Q: How can an antibody grip helices where acidic side chains surround small, nonpolar patches? The target is a PqqD family protein from Enterocloster aldenensis.

Target sequence: MCDILEKERAEGKAEGKAEGMAEGIAAFILDNLEEHKTEEQILAKLVKRFSLSREEAGKYLAEYVPKD

Starting Fv, numbered sequentially along each chain: VH: QVQLQESGPGLVKPSETLSLTCTVSGGSGSIRLHYWGWIRQPPGKGLEWIGSIIGRSLTSYNPSLKSRVTISVDTSKNQFSLKMNSMTAADTAVYYCARGKRQPSPTPPPRRSYAFDYWGQGTLVTVSS VL: QSALTQPPSVSGAPGQRVAISCTGSSANIGAGYPVHWYQQLPRTAPKLLIYGNSKRPSGVPDRFSGSQSGTSASLVITGLQPEDEADYFCQSYDGSLRASVFGTGTKVTVL

In silico complex, binder last:
Amino acid sequence: MCDILEKERAEGKAEGKAEGMAEGIAAFILDNLEEHKTEEQILAKLVKRFSLSREEAGKYLAEYVPKD
Amino acid sequence: QVQLQESGPGLVKPSETLSLTCTVSGGSGSIRLHYWGWIRQPPGKGLEWIGSIIGRSLTSYNPSLKSRVTISVDTSKNQFSLKMNSMTAADTAVYYCARGKRQPSPTPPPRRSYAFDYWGQGTLVTVSS
Amino acid sequence: QSALTQPPSVSGAPGQRVAISCTGSSANIGAGYPVHWYQQLPRTAPKLLIYGNSKRPSGVPDRFSGSQSGTSASLVITGLQPEDEADYFCQSYDGSLRASVFGTGTKVTVL
């Protein structure tokens, strides 16, 4: 009874935190692109600021970098 | 000056799927560089956030609607879309598309409330049996 | 039971000051999520009036101001004018609902 509700609350919290992290990373990337930072500069900042691997940072960045 | 315009059917039968498109024009850059949302307003009532998309694929949805809503982007047409299945009379509303205003340089923890600074004119969708 | 509650209506004569409250909770305004305000004239789309609690977009007169304290926010209109007659909505994010939320709305009537 209580265990089921606690598990559902914990899962809801984890989902909310992951959503907030993704939105924070998106905002960070878009702010840096608007400031004309290079992809390499942004990748370096993502790895350091958000404790991401370079591969993870690259995946986030690819969602926002225009393809021309 | 960014302009947004909703398009799609004004009449939908119960249980069918609503499909709306927002066309973005004006001085904006690529649609994948911005925040986009869908908001609705039942006649004579208040505003309800349906969902948002950031860039091409980062979606968030109102949990009360999540099971039947999909938001997507078509970057080649500078458009984003709303699909909502299983429509009922309670879904009769004016549907707005809008652009989200990004907050300056976020700091941890992330700030998740963004404003909508440009709105389409709205399109009335009536669900009629 | 709405996450953000506003009075249904307020009124004032031209030139007066009116204030619109937006009452939230520790899950939204009280958690530090910014408050935004929209003006909706009859049969038109909402227009952003205040963002980030107190900032005015370009073109919004300085007689409109916003503030936030604790779990609530306030929109103040000074020097009330006939064109201010509209519906006003606050907006924030609610961490418990995991949703962007709009207030219940306030109709401002100019007497």
């Amino acid at each position: 009874m209580c265990d089921i509700l606690e598990k559902e609350r914990a899962e809801g919290k984890a989902e909310g935190k992951a959503e907030g992290m993704a939105e924070g990373i998106a905002a960070f990337i878009l702010d840096n692109l608007e400031e004309h930072k290079t992809e390499e500069q942004i990748l370096a900042k993502l790895v350091k600021r958000f404790s991401l691997s370079r591969e993870e940072a690259g995946k986030y960045l690819a969602e926002y970098v225009p393809k021309d | 000056q960014v302009q947004l315009q909703e398009s799609g059917p004004g009449l939908v039968k119960p249980s069918e799927t609503l499909s709306l498109t927002c066309t973005v024009s004006g001085g904006s850059g690529s649609i994948r560089l911005h925040y986009w949302g869908w908001i609705r307003q039942p006649p004579g009532k208040g505003l309800e956030w349906i969902g948002s998309i950031i860039g091409r694929s980062l979606t968030s949805y109102n949990p009360s609607l999540k099971s039947r809503v999909t938001i997507s982007v078509d970057t080649s047409k500078n458009q984003f879309s709303l699909k909502m299945n299983s429509m009922t009379a309670a879904d009769t509303a004016v549907y707005y598309c809008a652009r989200g205003k990004r907050q300056p340089s976020p700091t941890p923890p992330p700030r998740r409330s963004y404003a909508f600074d440009y709105w389409g004119q709205g399109t009335l969708v009536t669900v009629s049996s | 039971q709405s996450a953000l509650t506003q009075p249904p209506s307020v009124s004032g004569a031209p030139g007066q000051r009116v204030a619109i409250s937006c009452t939230g909770s520790s899950a939204n305004i009280g958690a530090g999520y910014p408050v935004h305000w929209y003006q909706q004239l009859p049969r038109t789309a909402p227009k952003l009036l205040i963002y980030g609690n107190s900032k005015r977009p370009s073109g919004v007169p300085d007689r409109f101001s916003g503030s936030q304290s604790g779990t609530s926010a306030s929109l103040v209109i000074t020097g009330l004018q006939p064109e201010d007659e509209a519906d006003y909505f606050c907006q924030s994010y609610d961490g418990s609902l995991r949703a962007s939320v709009f207030g219940t709305g306030t109709k401002v009537t100019v007497l």

A: It has to cover the nonpolar surface without leaving charges buried and unpaired. Every structure and outcome here is predicted, and none is measured.

Q: In the first trial, in what direction would heavy-chain R32F+L33R+R112Q move predicted binding?

A: Sharply upward, making this the working design. In CDR-H1, F32 trades a hydrogen bond to the target's V65 backbone for packing against Y64, V65 and P66. R33 still covers target L30, while reaching L33 and the Y64 backbone. In CDR-H3, Q112 gives up salt bridges to target E19 and E23 but lies against E23 and A27. Broader nonpolar contact may explain the gain.

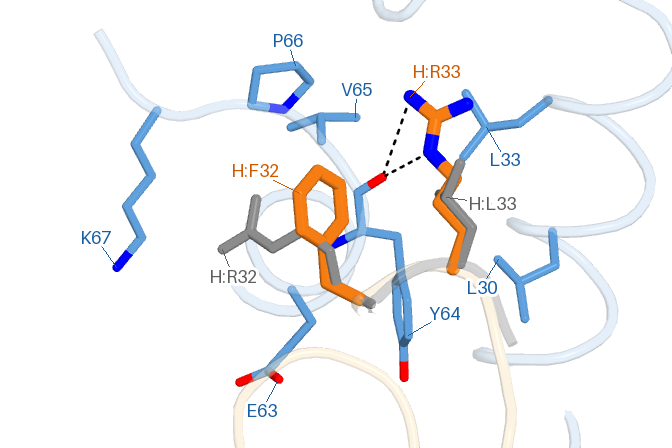
Heavy-chain R32F+L33R near target L30, L33 and Y64, with old side chains gray, new ones orange and target residues blue. In every panel, a dashed line is a polar contact in that particular model; only those that persist from model to model count as bonds in the text.

Q: Up, down or flat: modelled binding after heavy-chain F32R+R102N?

A: Far down, with no reliable pose. The ring against target Y64 goes, and neutral asparagine cannot reproduce the CDR-H3 arginine's salt bridges to target D31 and E34.

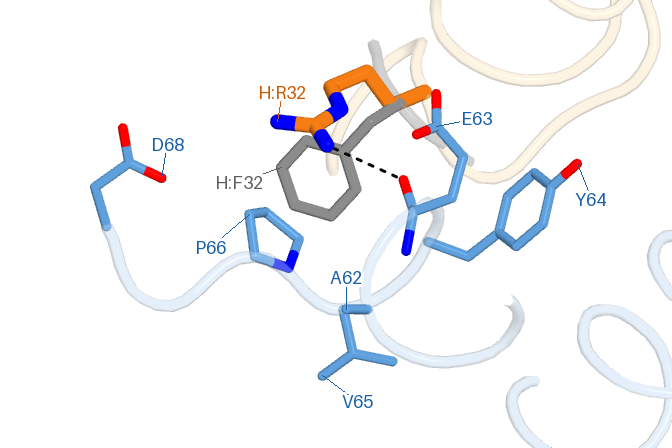
Heavy-chain F32R beside target Y64, V65 and P66.

Q: Is heavy-chain R33N+L58K+R111K predicted to strengthen or weaken binding?

A: To weaken it greatly, leaving the placement uncertain. Asparagine probably lacks R33's reach, while in CDR-H2 a charge replaces the leucine against target A22. K111 keeps the charge that paired with target E19 and E23.

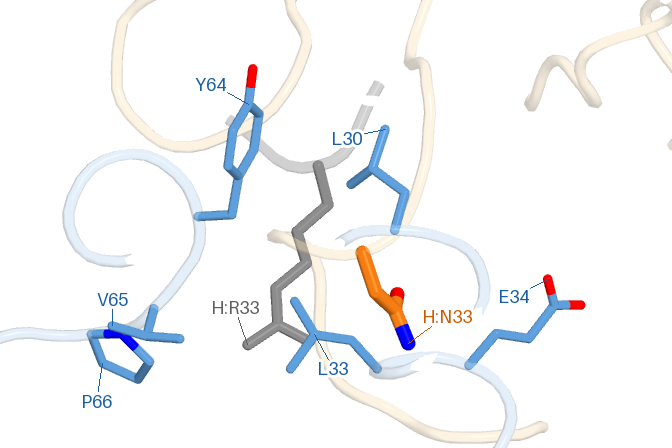
Heavy-chain R33N near target L30, L33 and Y64.

Q: Which way does computed affinity move with heavy-chain R33I+G55R+R56T?

A: Steeply downward, without a dependable pose. Isoleucine's side chain cannot hydrogen-bond to target Y64, and threonine is probably too short for R56's bonds to the target's A62 and V65 backbone. G55R adds bulk where glycine only grazed the target.

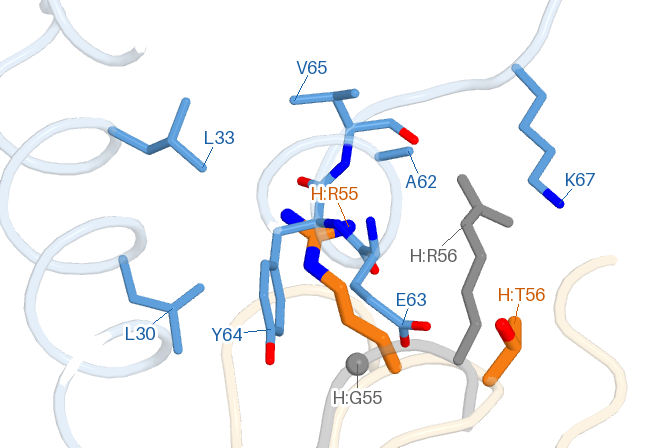
Heavy-chain G55R+R56T, overlaid on the earlier pose near target A62, E63 and V65.

Q: Should heavy-chain F32M with light-chain R98K be considered a gain-of-binding variant?

A: No, it is predicted to lose heavily, and its pose is unresolved. Methionine lacks the flat face presented to target Y64 and P66. Lysine may not match the CDR-L3 arginine's pairing with target E15 and E19.

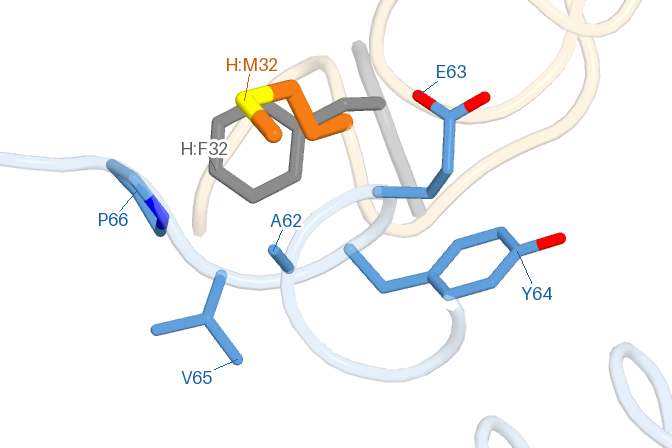
Heavy-chain F32M beside target Y64 and P66.

Q: Where would heavy-chain R56T+S60P move predicted binding?

A: Far downward, with no trustworthy pose. R56's long reach to the target backbone goes, as does the serine that hydrogen-bonded to target E23. Proline might also distort CDR-H2.

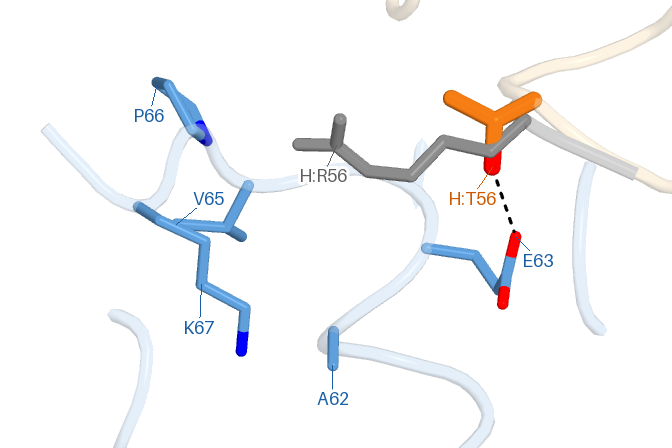
Heavy-chain R56T near target A62, E63 and V65.

Q: Up, down or flat for heavy-chain S57R+P104K?

A: Up, in the prediction, and both mutations are kept. R57 replaces serine's hydrogen bonds to target E63 with packing and a salt bridge. K104 pairs with target D31, where proline had no lasting contact. Both plausibly suit the acidic surface.

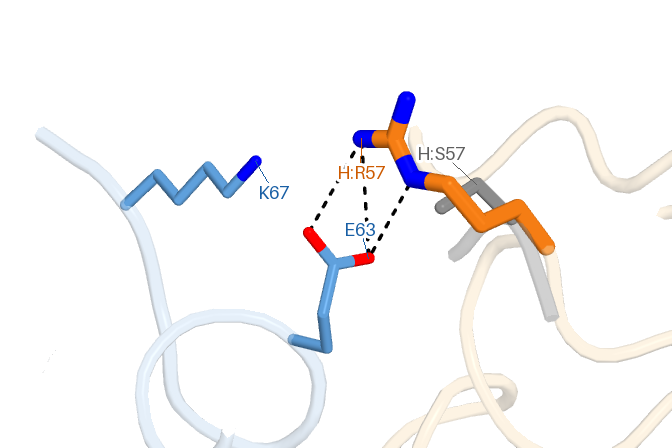
Heavy-chain S57R beside target E63 and K67.

Q: Should heavy-chain F32R+R33H with light-chain G95S strengthen or weaken modelled binding?

A: Weaken it greatly, with no clear placement. Both CDR-H1 side chains meeting target Y64 change together, while light-chain G95 had no regular contact to lose.

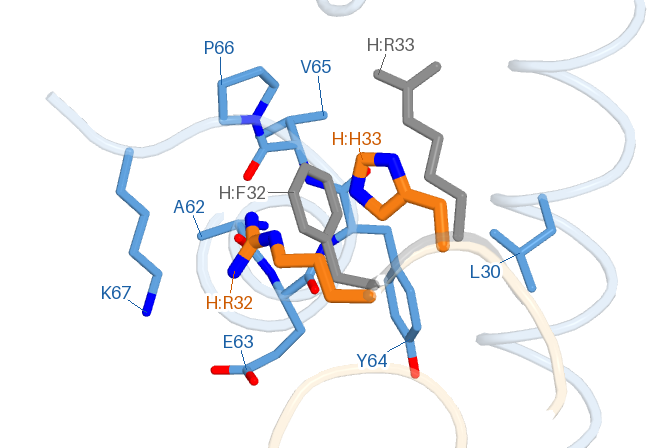
Heavy-chain F32R+R33H, overlaid on the earlier pose near target L30 and Y64.

Q: Which direction does expected affinity take with heavy-chain R33F+K104N?

A: Sharply downward, and no pose is convincing. Phenylalanine's ring cannot donate R33's hydrogen bond to target Y64, and asparagine removes the charge paired with target D31.

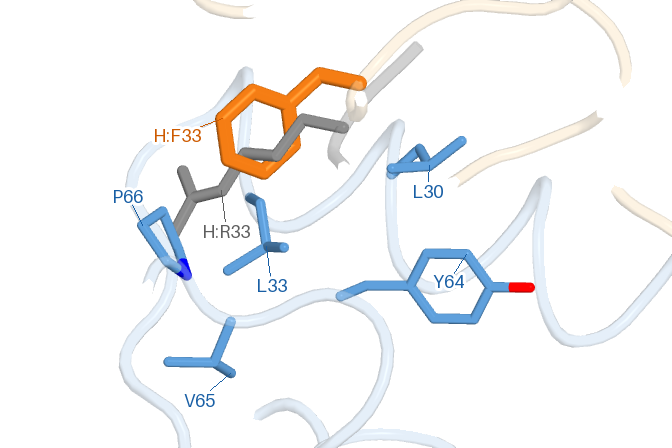
Heavy-chain R33F near target L30, L33 and Y64.

Q: Does heavy-chain R33Y+R56K count as a gain of binding?

A: No, a large loss is predicted, with the pose in doubt. Both can donate hydrogen bonds, but perhaps neither matches arginine's geometry along the target's E63 to V65 backbone.

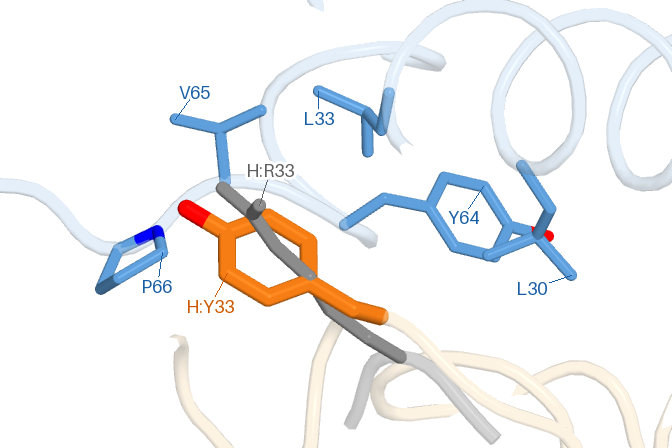
Heavy-chain R33Y near target L30 and Y64.

Q: In what direction would heavy-chain R57L+L58Y+S60N move computed binding?

A: Far downward, with no settled pose. Leucine cannot form the salt bridge to target E63, and tyrosine may crowd target A22 and E23. S60 was only brushing E23.

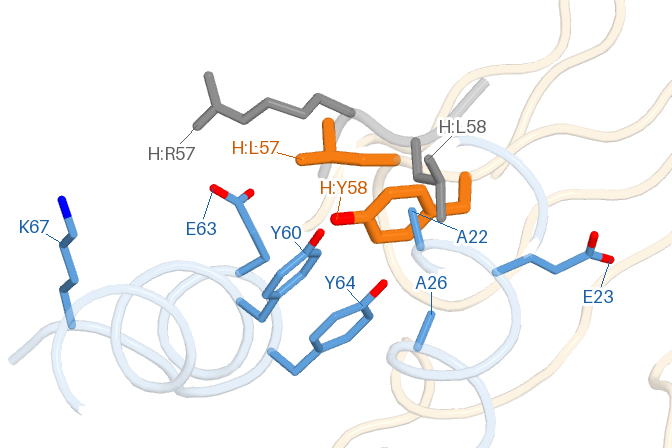
Heavy-chain R57L+L58Y near target A22, E23 and E63.

Q: Up, down or flat after heavy-chain R33A+G55N+L58I?

A: Predicted far down, without a credible placement. Alanine removes most of the side chain covering target L30 and L33. The other mutations fill out a glycine near target Y64 and shift the branching beside target A22.

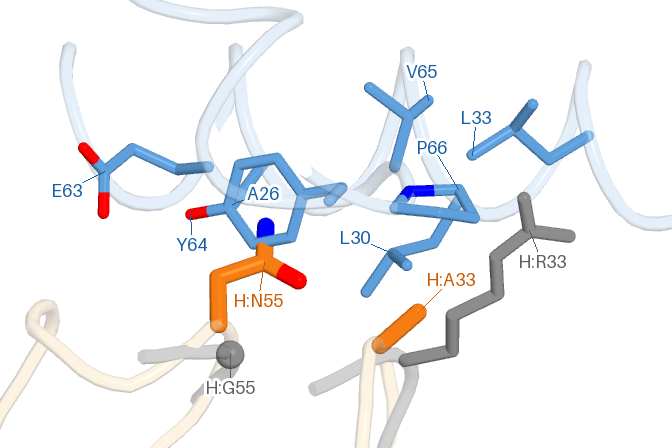
Heavy-chain R33A+G55N, overlaid on the earlier pose near target L30, L33 and Y64.

Q: Is heavy-chain F32Y+I54L+L58V predicted to strengthen or weaken binding?

A: To weaken it. L54 packs against target A26 and L30, which isoleucine only skimmed. However, Y32 loses target P66 and the shorter V58 loses target A22, which may outweigh that gain.

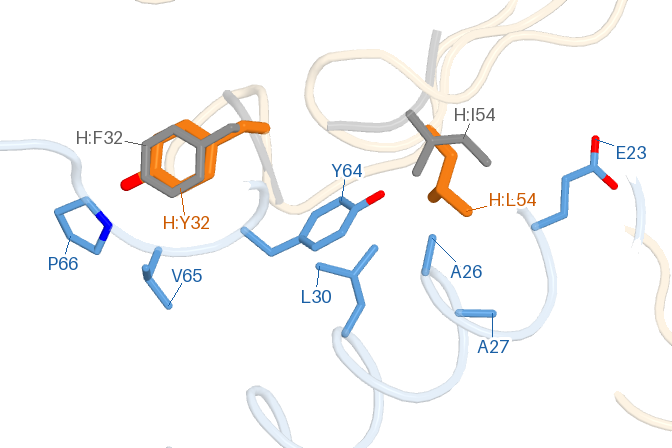
Heavy-chain F32Y+I54L near target A26, L30, Y64 and P66.

Q: Which way does modelled affinity go with heavy-chain K101L+P110N+R111Y?

A: Upward, and this becomes the working design. By now, none of these CDR-H3 positions had a persistent contact. Y111 rests on target E23 and G24 and hydrogen-bonds to the G20 backbone, plausibly because glycines leave room for a ring. Heavy-chain Y35 and R102 also gain contact with target L30. L101 and N110 make no steady contact but could shape the loop.

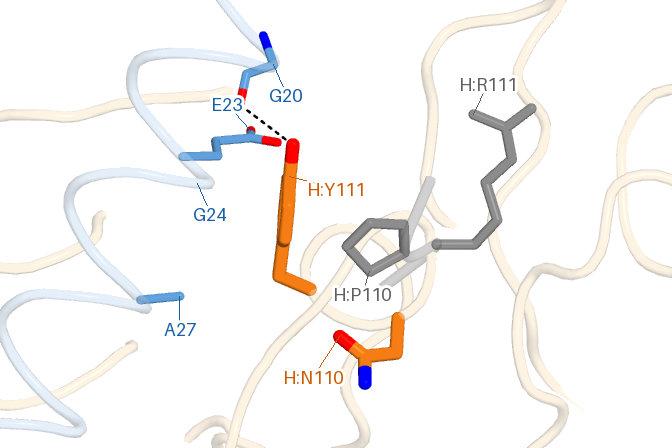
Heavy-chain P110N+R111Y near target G20, E23 and G24, with the old binder overlaid on the new pose.

Q: Is heavy-chain Y35H+R102E a gain-of-binding variant?

A: No, predicted binding falls steeply and the pose is unclear. Glutamate would likely repel target D31 and E34, which R102 paired with, and histidine offers target L30 a smaller ring.

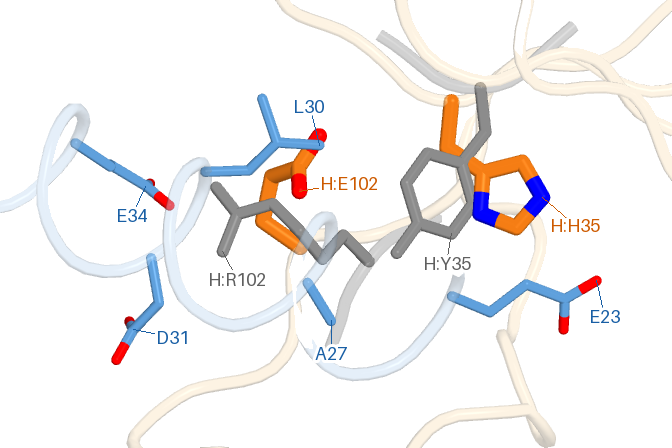
Heavy-chain Y35H+R102E near target L30, D31 and E34.

Q: Where would heavy-chain F32L+R33H+R56Y move expected binding?

A: Far downward. Yet L32 and H33 retain their predecessors' target partners. Y56 loses the hydrogen bond to target V65 but gains one to K67, and heavy-chain Y35 loses target L30. These shifts do not readily explain so large a drop.

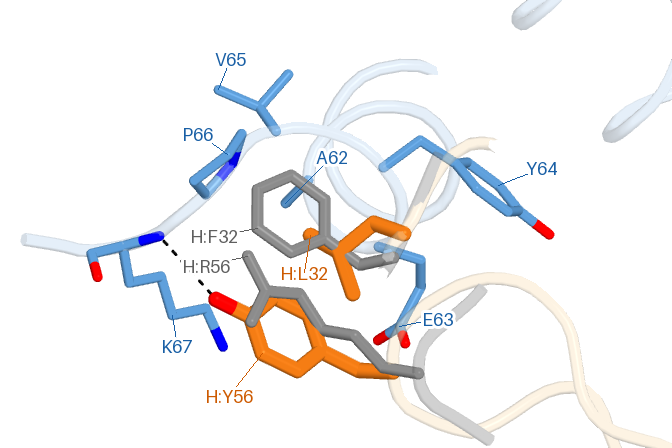
Heavy-chain F32L+R56Y along target E63 to K67.

Q: Up, down or flat with heavy-chain R56L and light-chain R98S?

A: Far down, by prediction. Leucine only grazes target E63, losing R56's backbone bonds to target E63 and V65. Light-chain S98 trades packing on target G16 for backbone bonds to G12 and G16, apparently too little compensation.

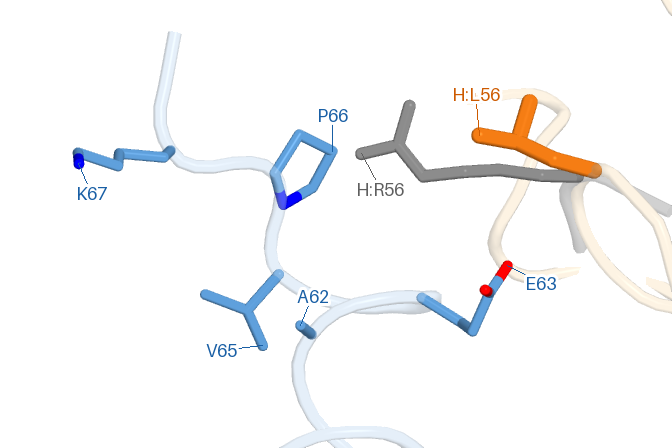
Heavy-chain R56L near target E63, V65 and K67.

Q: Which design comes out best overall?

A: The one carrying heavy-chain R32F+L33R+S57R+K101L+P104K+P110N+R111Y+R112Q. It is predicted to bind far better than the start, with moderate confidence in the interface.

Final sequence: VH: QVQLQESGPGLVKPSETLSLTCTVSGGSGSIFRHYWGWIRQPPGKGLEWIGSIIGRRLTSYNPSLKSRVTISVDTSKNQFSLKMNSMTAADTAVYYCARGLRQKSPTPPNYQSYAFDYWGQGTLVTVSS VL: QSALTQPPSVSGAPGQRVAISCTGSSANIGAGYPVHWYQQLPRTAPKLLIYGNSKRPSGVPDRFSGSQSGTSASLVITGLQPEDEADYFCQSYDGSLRASVFGTGTKVTVL

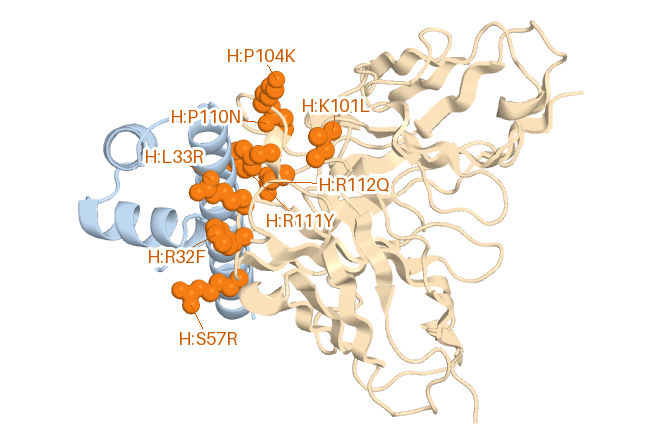
The final complex, with the target pale blue, the binder pale orange and changed side chains as orange spheres.

Q: What does this target want from a binder?

A: No mutation appears alone, so each position's role is inferred. On the heavy chain, the predictions favor phenylalanine at 32 against target Y64 to P66, and long, hydrogen-bonding arginines at 33 and 56 reaching the target's E63 to V65 backbone. They favor positive charge at 57 for target E63 and at 102 for target D31 and E34. Tyrosine at 35 covers target L30, leucine at 58 fits target A22, and tyrosine at 111 suits the flat patch at target G20 and G24.

They disfavor putting an acid opposite target D31 and E34, and replacing heavy-chain F32, R33, R56 or L58, even with similar side chains.